The target is a phosphopantetheine-binding protein from Streptomyces, or possibly one domain of it, and the binder is an antibody Fv made of a heavy and a light variable domain. Every structure and binding effect described here is computed, and none has been measured.

Target sequence: MPRALDTASLEQAVAEIWCDILDLPVTKPSEDFMASGGDSIQLLRLISRVKSEFGTELSLVEFLKEPTVESVVAAIAAQS

Starting antibody: VH: EVQLVESGGGLVQPGGSLRLSCAASGYTFSSNRVHWVRQAPGKGLEWVGYNDLGLGQSNYNEKFKGRFTISSDKSKNTAYLQMNSLRAEDTAVYYCSRRDSDTERRYWGQGTLVTVSS VL: DIQMTQSPSSLSASVGDRVTITCRASQAISYNLAWYQQKPGKAPKLLIYSTSKLLTGVPSRFSGSGSGTDFTLTISSLQPEDFATYYCQERGEYGYTFGQGTKVEIK

Backbone model:
């Protein structure tokens, strides 16, 4: 489990969770969750995993405005 | 218990066609991707392709483009592998596979045998 | 278009031995390399994903490591249930290519 001490490490950790949930090989930080195959069930799983892995409460309303790995990383950093 | 079940395998002549199904019952997987993997007798694993049940998109191993079509019926939670212009080298056990991150497992069916022979 | 080459193709070992299997990619890949175990007549079983992450329930004697083009599966003390064929798989931007397999046999 990577430590969330710098942006690149955190981005990779979030990307791994994201790809594991969606069963993707890789992702770019700017790719859209729904365009990558995410639906409401997988979104709830993402929220749960982000909370358990990082202690971060990912806001559904804010996330849906720009549903990307970058947004999750920004949320984690803002709540640290 | 979570199960994936492949069906539709059998004996077919070269040049023939066959459609395989991969059904999941009583469970909602975290991933919408359904992968097809095959294994010829005594040989290794070979990725065939996947369908994303949510997007309806398919992606293929380049080796099979043009002969195989992967599709799905989201309402039945079922993926399909349509195989056309079959050759003897397509003889294999065909598996489907799905990831579930909540259970931290990758699920596989038991496989269905396709035999292409005169 | 990526090739995954495993070494060795087969090996004989005794219970308690340390076993090392390598997987070499024809091009550098990212972190997303998986290891599978398969016993005769059964579907493959995922052991390790993301190079080094063990699935829940996989014994700690299994470990994975590597980066770039070179990856390793290690079984620190081989047990009777570990005699099987092992496959690596890249899960990167190049596709979902399996290695050709490594058969681990008794003696």
């Amino acid at each position: 489990m990577p430590r969330a001490l710098d942006t690149a490490s955190l981005e990779q950790a979030v990307a791994e969770i994201w790809c594991d949930i969606l069963d993707l090989p890789v992702t770019k930080p700017s790719e859209d969750f729904m365009a990558s195959g995410g639906d409401s069930i997988q979104l709830l799983r993402l929220i749960s995993r982000v909370k358990s892995e990082f202690g971060t409460e990912l806001s559904l309303v804010e996330f849906l405005k720009e549903p990307t790995v970058e947004s999750v990383v920004a949320a984690i950093a803002a709540q640290s | 218990e979570v199960q994936l079940v492949e069906s539709g395998g059998g004996l077919v002549q070269p040049g023939g066609s066959l459609r395989l199904s991969c059904a999941a019952s009583g469970y909602t997987f975290s991933s919408n991707r359904v992968h097809w993997v095959r294994q010829a007798p005594g040989k290794g694993l070979e990725w065939v392709g996947y369908n994303d049940l949510g997007l309806g998109q398919s992606n293929y191993n380049e080796k099979f483009k043009g002969r195989f079509t992967i599709s799905s019926d989201k309402s039945k939670n079922t993926a399909y592998l349509q195989m056309n212009s079959l050759r003897a080298e397509d003889t294999a056990v065909y598996y489907c596979s799905r990831r579930d991150s909540d259970t931290e497992r990758r699920y596989w069916g038991q496989g269905t045998l396709v035999t292409v022979s005169s | 278009d990526i090739q995954m080459t495993q070494s060795p193709s087969s090996l004989s070992a005794s219970v308690g031995d340390r076993v090392t299997i390598t997987c070499r990619a024809s091009q550098a890949i990212s972190y997303n390399l998986a290891w599978y175990q398969q016993k005769p007549g059964k579907a493959p079983k995922l052991l390790i994903y993301s190079t080094s992450k063990l699935l829940t329930g996989v014994p700690s004697r299994f470990s994975g490591s590597g980066s770039g083009t070179d990856f390793t599966l290690t079984i620190s003390s081989l047990q009777p249930e570990d005699f099987a064929t092992y496959y690596c798989q890249e899960r990167g931007e190049y596709g979902y290519t399996f290695g050709q397999g490594t058969k681990v046999e008794i003696k």

The site spans helices and loops. On the target, an acidic stretch of Glu16, Asp20 and Asp23 leads into the nonpolar Leu24 and Pro25, while Gly37, Asp39, Gln42 and Arg45 offer further footholds. Residues are numbered sequentially along each chain, not by an antibody scheme. Each mutant is compared with the parent sequence, meaning the best design up to that point.

The first mutant combines heavy-chain Ser30→Thr with light-chain Arg91→Tyr. The serine makes a backbone hydrogen bond to the target's Gln42 and rests against Arg45, while the arginine forms a salt bridge with Asp23. Against the parent sequence, the prediction is far worse. No reliable bound structure emerges. Tyrosine cannot replace the arginine's positive charge, which is a plausible cause, though the swaps are not tested apart.

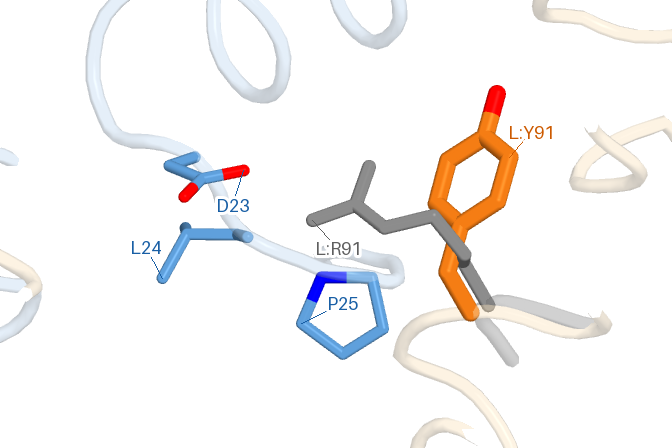
Light-chain Arg91→Tyr is overlaid on the parent's pose near target Asp23, Leu24 and Pro25, with the old side chain gray, the new one orange and the target blue. Each close-up shows one of several predicted models, with close polar atoms joined by dashes; the discussion ignores those that don't recur across predictions.

Next come heavy-chain Ser31→Trp and light-chain Tyr96→Trp. The serine hydrogen-bonds to the backbone of the target's Leu22, and the tyrosine lies against Pro25. This mutant is predicted to bind far less tightly than the parent sequence. Its placement on the target is uncertain. Tryptophan is much larger than serine, so crowding could add to the loss of the hydroxyl.

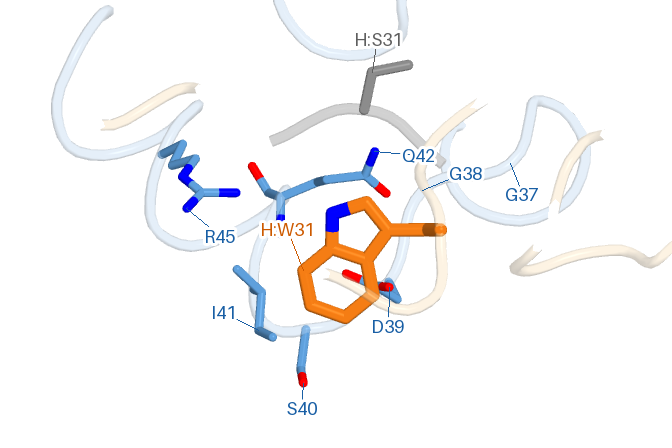
Heavy-chain Ser31→Trp is overlaid on the parent's pose near target Asp39, Gln42 and Arg45.

Heavy-chain Leu55→Gly arrives with light-chain Ser30→Glu and Asn32→Lys. The leucine sits against the target's Gly37, the serine grazes Val26, and the asparagine hydrogen-bonds to the Pro25 backbone. The mutant is computed to bind far more weakly than the parent sequence. There is no dependable complex to inspect, and the old contacts cannot tell us which swap matters.

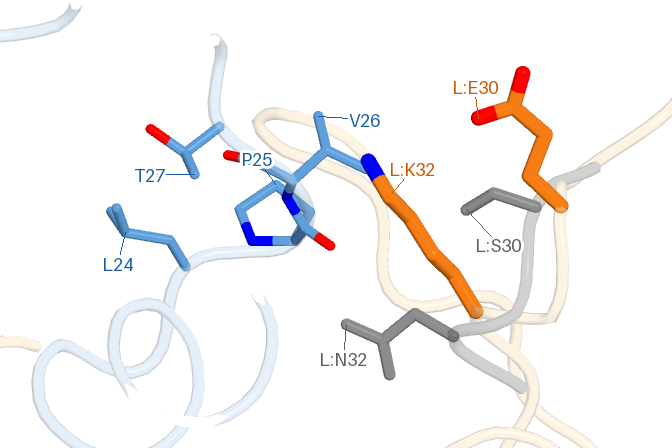
Light-chain Asn32→Lys and Ser30→Glu are overlaid on the parent's pose near target Pro25 and Val26.

Heavy-chain Asp102→Trp is paired with light-chain Arg91→Ile. Both original residues form salt bridges, the aspartate with the target's Arg45 and the arginine with Asp23. If I had to sum up the prediction in a word, it would be worse. The mutant finds no convincing way to sit on the target. Both replacements are uncharged, so either lost pairing could be responsible.

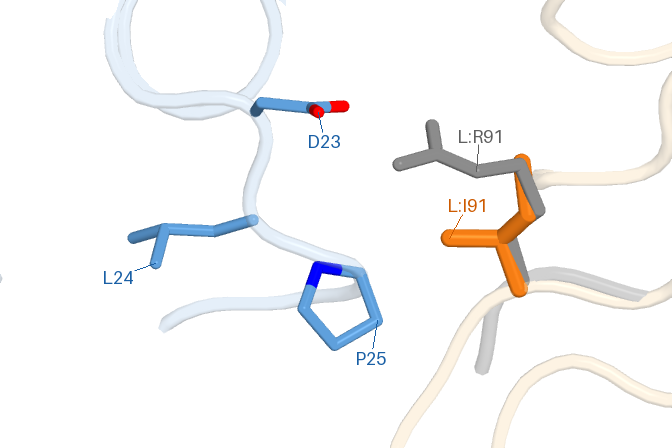
Light-chain Arg91→Ile is overlaid on the parent's pose near target Asp23, Leu24 and Pro25.

The next mutant carries heavy-chain Phe29→Trp and Ser31→Thr, plus light-chain Tyr31→Val. The phenylalanine's backbone hydrogen-bonds to the target's Arg45, the serine bonds to the Leu22 backbone, and the tyrosine leans on Glu16. Applied to the parent sequence, these swaps strongly disfavor predicted binding. The binding geometry is unresolved. Threonine keeps a hydroxyl and tryptophan keeps the backbone, so the old hydrogen bonds offer no obvious explanation.

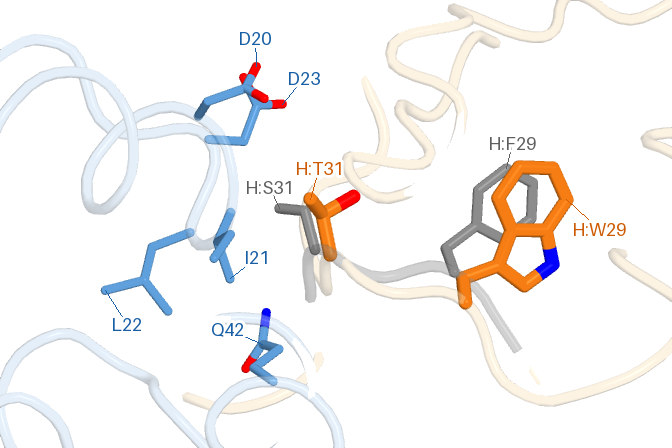
Heavy-chain Ser31→Thr and Phe29→Trp are shown with target Leu22, Asp23 and Gln42.

Two heavy-chain swaps follow, Leu55→Val and Arg106→Lys. The leucine touches the target's Gly37, and the arginine pairs with Asp23. The computed comparison with the parent sequence comes out far worse, with no trustworthy arrangement of the partners. Lysine keeps the charge but is shorter and lacks arginine's flat hydrogen-bonding tip, which may matter at Asp23. The valine could also contribute.

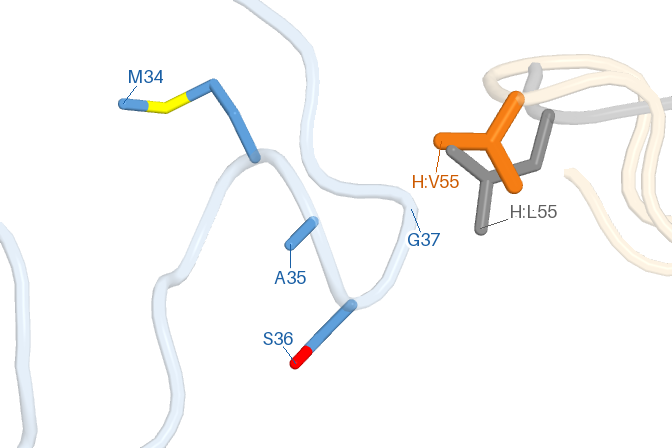
Heavy-chain Leu55→Val is shown with target Ala35, Ser36 and Gly37.

Heavy-chain Arg99→Tyr comes with light-chain Arg91→Leu. The first arginine forms a salt bridge with the target's Asp20 and lies against Asp23, and the second pairs with Asp23. Taken together, the swaps leave predicted binding far weaker than in the parent sequence. The model cannot settle on a complex. Removing positive charges that face neighboring aspartates probably costs the antibody its electrostatic match.

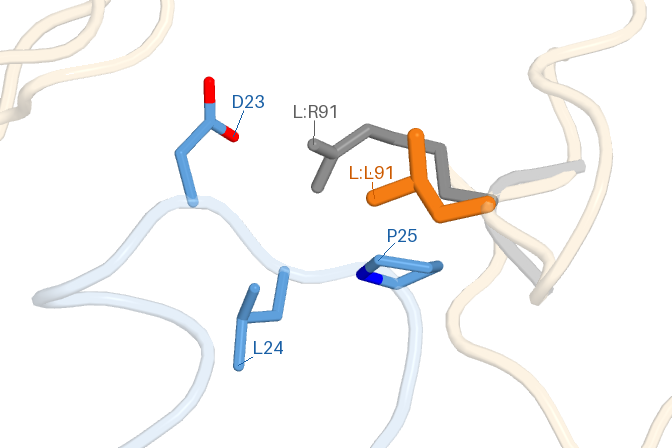
Light-chain Arg91→Leu is overlaid on the parent's pose near target Asp23, Leu24 and Pro25.

Another mutant reworks the first heavy-chain binding loop with Ser30→Asp, Ser31→Asn and Arg33→Tyr. The serines hydrogen-bond to the target's Gln42 and Leu22, respectively, while the arginine bonds to the Asp23 backbone and rests on Asp23 and Leu24. This version is expected to bind far less tightly than the parent sequence. Its docking is unclear. The loop becomes more negative beside an acidic surface, which may hurt, as may the changed shapes.

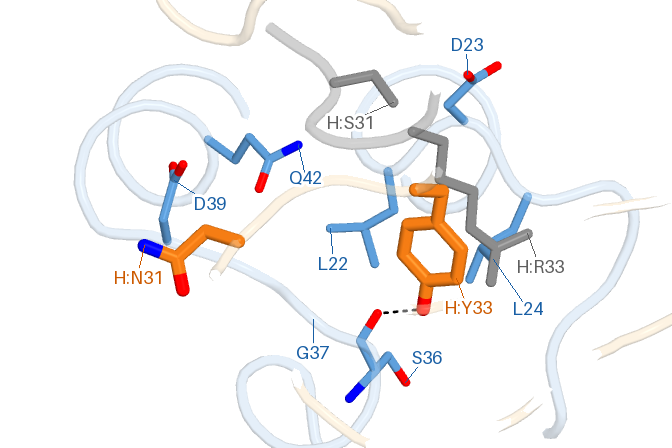
Heavy-chain Arg33→Tyr and Ser31→Asn are shown with target Leu22, Asp23, Leu24 and Gln42.

Now the heavy chain takes Arg99→Lys and Glu104→Phe. The arginine pairs with the target's Asp20 and touches Asp23, while the glutamate has no lasting contact. In a word, the prediction is better, and this becomes the parent sequence.

Lys99 keeps the salt bridge and adds a hydrogen bond to the Asp20 backbone, while Phe104 settles against the target's Asp20, Ile21 and Arg49. Heavy-chain Asp102 gains a backbone hydrogen bond to Arg49 and light-chain Tyr49 reaches Asp20, although heavy-chain Ser31 and Ser101 lose contacts with Leu22 and Asp20, respectively. The likely benefit is that an idle negative charge gives way to a ring covering more of the target while the salt bridge survives, but neither swap can be credited alone.

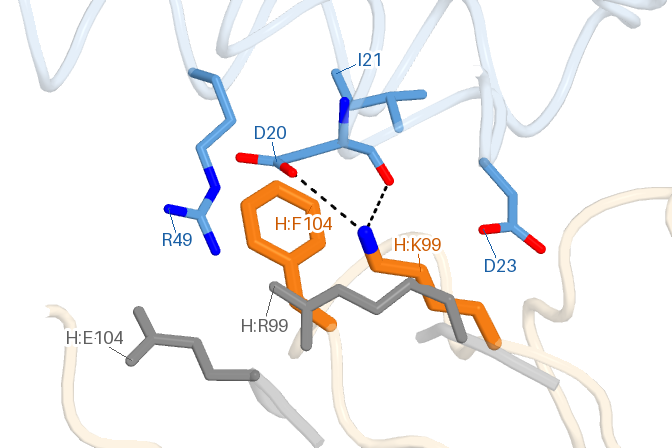
Heavy-chain Arg99→Lys and Glu104→Phe are shown with target Asp20, Ile21, Asp23 and Arg49.

Heavy-chain Leu55→Ile joins light-chain Lys53→His and Gly92→Ile. The leucine contacts the target's Gly37, the lysine forms a salt bridge with Glu16, and the glycine just brushes Pro25. These swaps are computed to disfavor binding heavily relative to the parent sequence, and they yield no credible complex. Histidine is mostly neutral and so a poor partner for Glu16, while isoleucine may not fit where glycine sits.

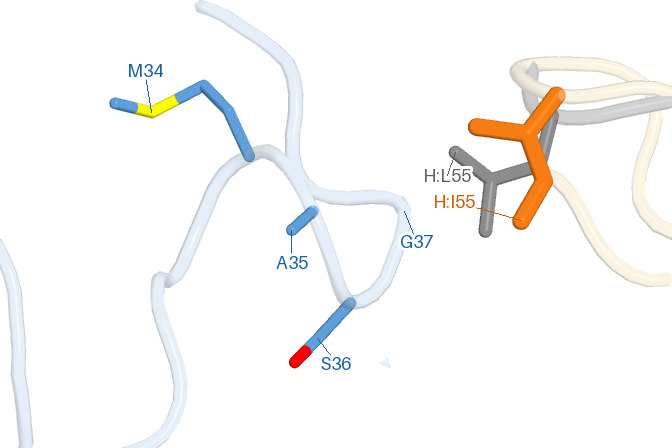
Heavy-chain Leu55→Ile is overlaid on the parent's pose near target Ala35, Ser36 and Gly37.

Histidine goes into both chains with heavy-chain Asn32→His and light-chain Tyr31→His. The asparagine hydrogen-bonds to the target's Asp39 and the Gly37 backbone, and the tyrosine rests on Glu16. Set beside the parent sequence, the modelled result is far worse. The antibody's position is left in doubt. A histidine ring may fail to reproduce the asparagine's bonding geometry, though the light-chain swap cannot be excluded.

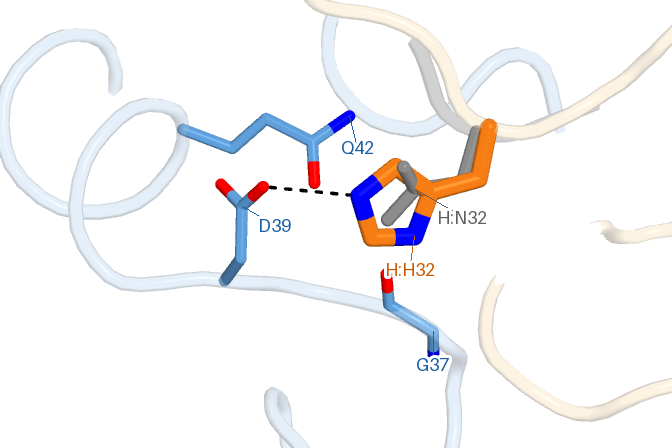
Heavy-chain Asn32→His is shown with target Gly37, Asp39 and Gln42.

Light-chain Tyr49→Phe and Lys53→Arg come next. The tyrosine, a framework residue, lies against the target's Asp20, and the lysine pairs with Glu16. The mutant is expected to bind less tightly than the parent sequence.

Phe49 still touches Asp20, but Arg53 gives up the salt bridge and ends up near the target's Arg49. Heavy-chain Asn32 also loses its bond to Asp39, while light-chain Asn32 and Arg91 gain contacts with Leu24 and Pro25, respectively. Trading an attraction for a repulsion is the likeliest cost, a reminder that a charge's position matters as well as its sign.

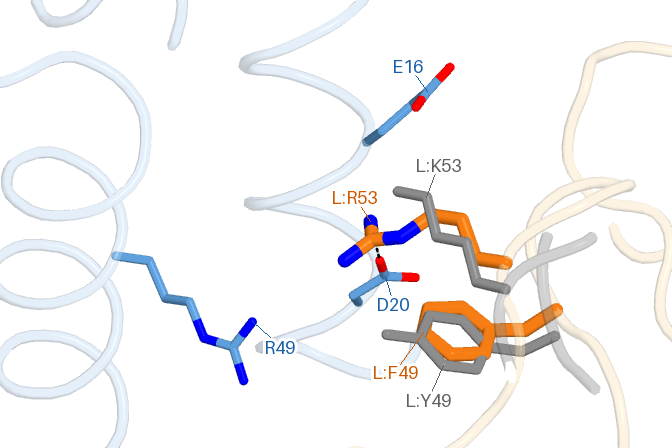
Light-chain Lys53→Arg and Tyr49→Phe are shown with target Glu16, Asp20 and Arg49.

The following mutant has heavy-chain Phe29→Ser and Gln57→Arg. In the current model the phenylalanine sits against the target's Ile41 and Arg45, and the glutamine makes no consistent contact. This antibody is predicted to bind more tightly than the parent sequence, and both swaps are carried forward.

Ser29 only skims Arg45, while Arg57 hydrogen-bonds to the backbone of the target's Ala35. Heavy-chain Arg33 trades its backbone partner Asp23 for Leu22 and Ser36. Elsewhere in that chain, Asn32 loses its Asp39 bond and Lys99 some packing on Asp20. Arginine's reach may help, but such mixed changes do not fully explain the gain.

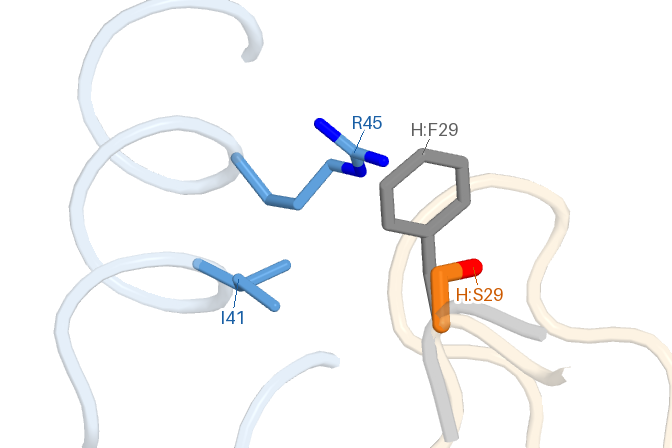
Heavy-chain Phe29→Ser is shown with target Ile41 and Arg45.

The light chain then takes Ser30→Leu, Arg91→Leu and Gly92→Trp. The serine lightly touches the target's Gln12 and Glu16. The arginine now pairs with Asp20, bonds to the Glu16 backbone and lies against Cys19 and Pro25, while the glycine makes a backbone-to-backbone hydrogen bond with Pro25. The short version of the prediction is far worse. No well-defined complex forms in the model. Leucine cannot supply the arginine's polar contacts, and tryptophan may disrupt the close approach that glycine allows.

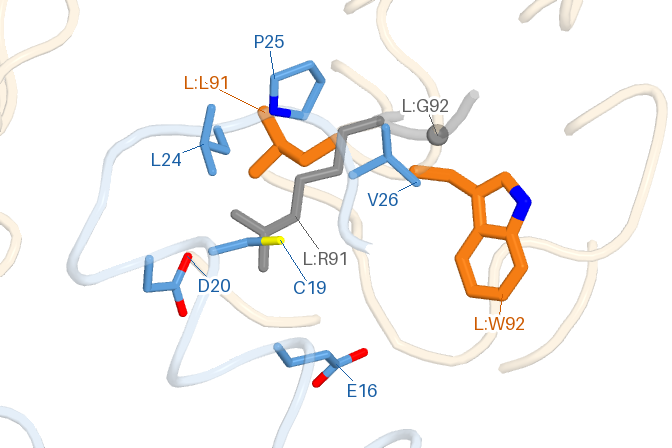
Light-chain Arg91→Leu and Gly92→Trp are overlaid on the parent's pose near target Glu16, Cys19, Asp20 and Pro25.

Heavy-chain Ser31→Tyr, Asp52→Glu and Phe104→Tyr are tried together. The serine is again bonded to the target's Leu22 backbone, the aspartate grazes Ser36 and Gly37, and the phenylalanine covers Asp20, Ile21 and Arg49. Applied to the parent sequence, the swaps sharply reduce predicted binding. The bound arrangement is unreliable. Every replacement is larger, so crowding is plausible, and it would fit the earlier results at heavy-chain position 31.

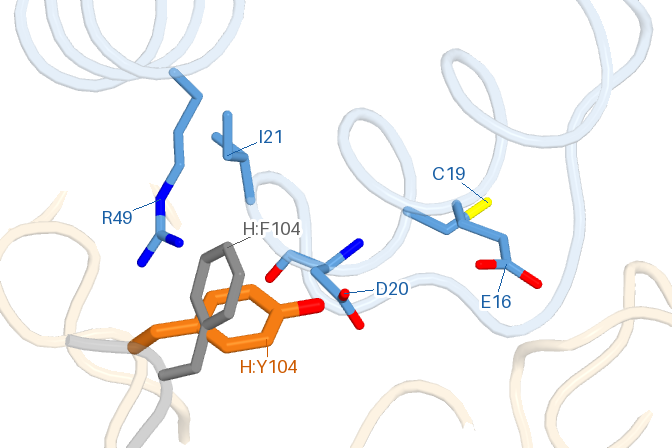
Heavy-chain Phe104→Tyr is overlaid on the parent's pose near target Asp20, Ile21 and Arg49.

Heavy-chain Arg33→Leu is combined with light-chain Tyr31→Thr and Tyr96→Phe. The arginine bonds to the target's Leu22 and Ser36 backbones and rests on Asp23 and Leu24. Tyr31 leans on Glu16, and Tyr96 touches Pro25 and bonds to the Leu24 backbone. Against the parent sequence, the computed result is better, and all three swaps are kept.

Leu33 lies against Leu24 and Phe96 against Pro25, while Thr31 scarcely reaches Glu16. Hydrogen bonds disappear, yet the prediction improves. Perhaps this nonpolar patch prefers modestly sized hydrophobic partners, since burying polar groups means stripping away their water. The bulkier Tyr33 and Trp96 tried earlier may have fitted poorly, though none of these swaps is isolated.

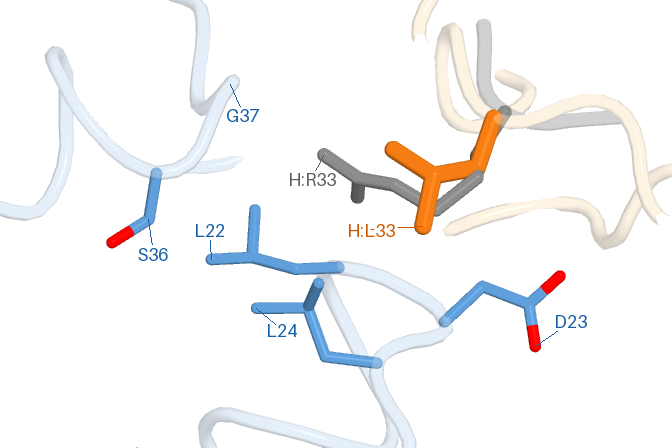
Heavy-chain Arg33→Leu is shown with target Leu22, Asp23, Leu24 and Ser36.

Heavy-chain Leu55→Gly is paired with light-chain Thr31→Tyr, which restores the starting residue. The leucine rests on the target's Ala35 and Gly37, and the threonine just brushes Glu16. This mutant is predicted to bind more tightly than the parent sequence, and it takes over that role.

Gly55 makes no lasting contact, and Tyr31 only grazes Glu16. Heavy-chain Asn32, however, gains hydrogen bonds to Gly37 and Asp39, and heavy-chain Arg57 exchanges its Ala35 bond for a salt bridge with the target's Glu31. Light-chain Ser30 loses contact with Gln12. Removing the leucine may let its neighbors settle closer. The same swap appeared in a far worse mutant earlier, so its companion swaps or the different parent probably explain that result.

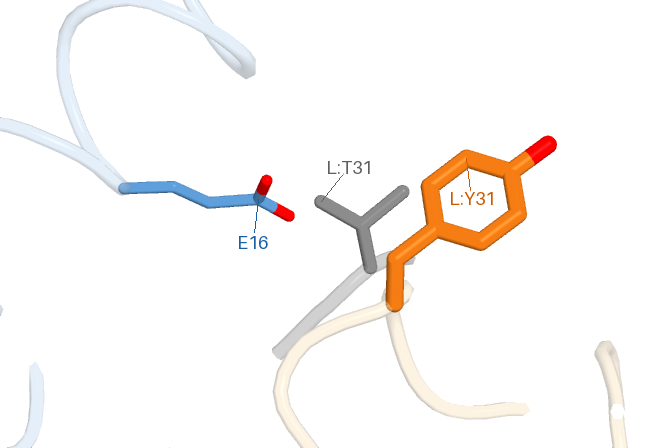
Light-chain Thr31→Tyr is shown with target Glu16.

This last mutant is the best overall, with a confidently modelled interface and far better predicted binding than the starting antibody. It retains heavy-chain Phe29→Ser, Arg33→Leu, Leu55→Gly, Gln57→Arg, Arg99→Lys and Glu104→Phe, plus light-chain Tyr96→Phe.

Final antibody: VH: EVQLVESGGGLVQPGGSLRLSCAASGYTSSSNLVHWVRQAPGKGLEWVGYNDLGGGRSNYNEKFKGRFTISSDKSKNTAYLQMNSLRAEDTAVYYCSRKDSDTFRRYWGQGTLVTVSS VL: DIQMTQSPSSLSASVGDRVTITCRASQAISYNLAWYQQKPGKAPKLLIYSTSKLLTGVPSRFSGSGSGTDFTLTISSLQPEDFATYYCQERGEYGFTFGQGTKVEIK

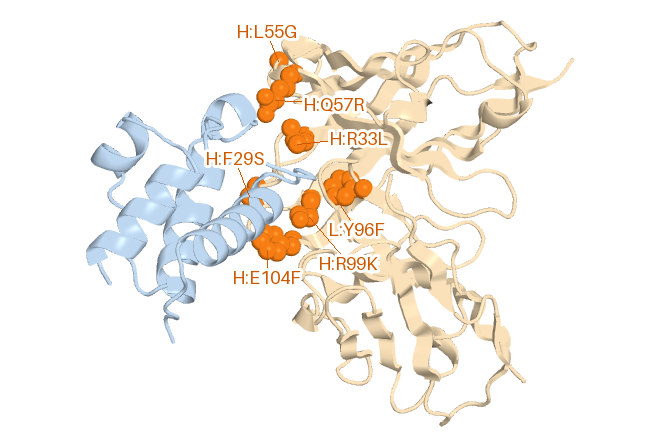
The final complex is shown with the target pale blue, the antibody pale orange and side chains that differ from the start as orange spheres.

What the predictions favor for this target is, first, well-placed charge. Heavy-chain Lys99 and light-chain Arg91 meet the target's Asp20, while heavy-chain Arg106 and His35 engage Asp23. Heavy-chain Arg57 pairs with Glu31, and heavy-chain Asp102 supplies a negative partner for Arg45.

They also favor hydrophobic cover, with heavy-chain Leu33 and Tyr50 on the target's Leu24, light-chain Phe96 on Pro25, and heavy-chain Phe104 across Asp20, Ile21 and Arg49. Small residues suit the close approaches: heavy-chain Ser30, Ser31 and Asn32 hydrogen-bond to the target's Gln42, Leu22 and Asp39, respectively, and light-chain Gly92 meets the Pro25 backbone.

The predictions argue against removing the charge of light-chain Arg91, enlarging heavy-chain Ser31 or light-chain Gly92, and bringing a positive side chain near the target's Arg49. Because every mutant combines swaps, these are patterns across the computed results and remain unproven for any single position.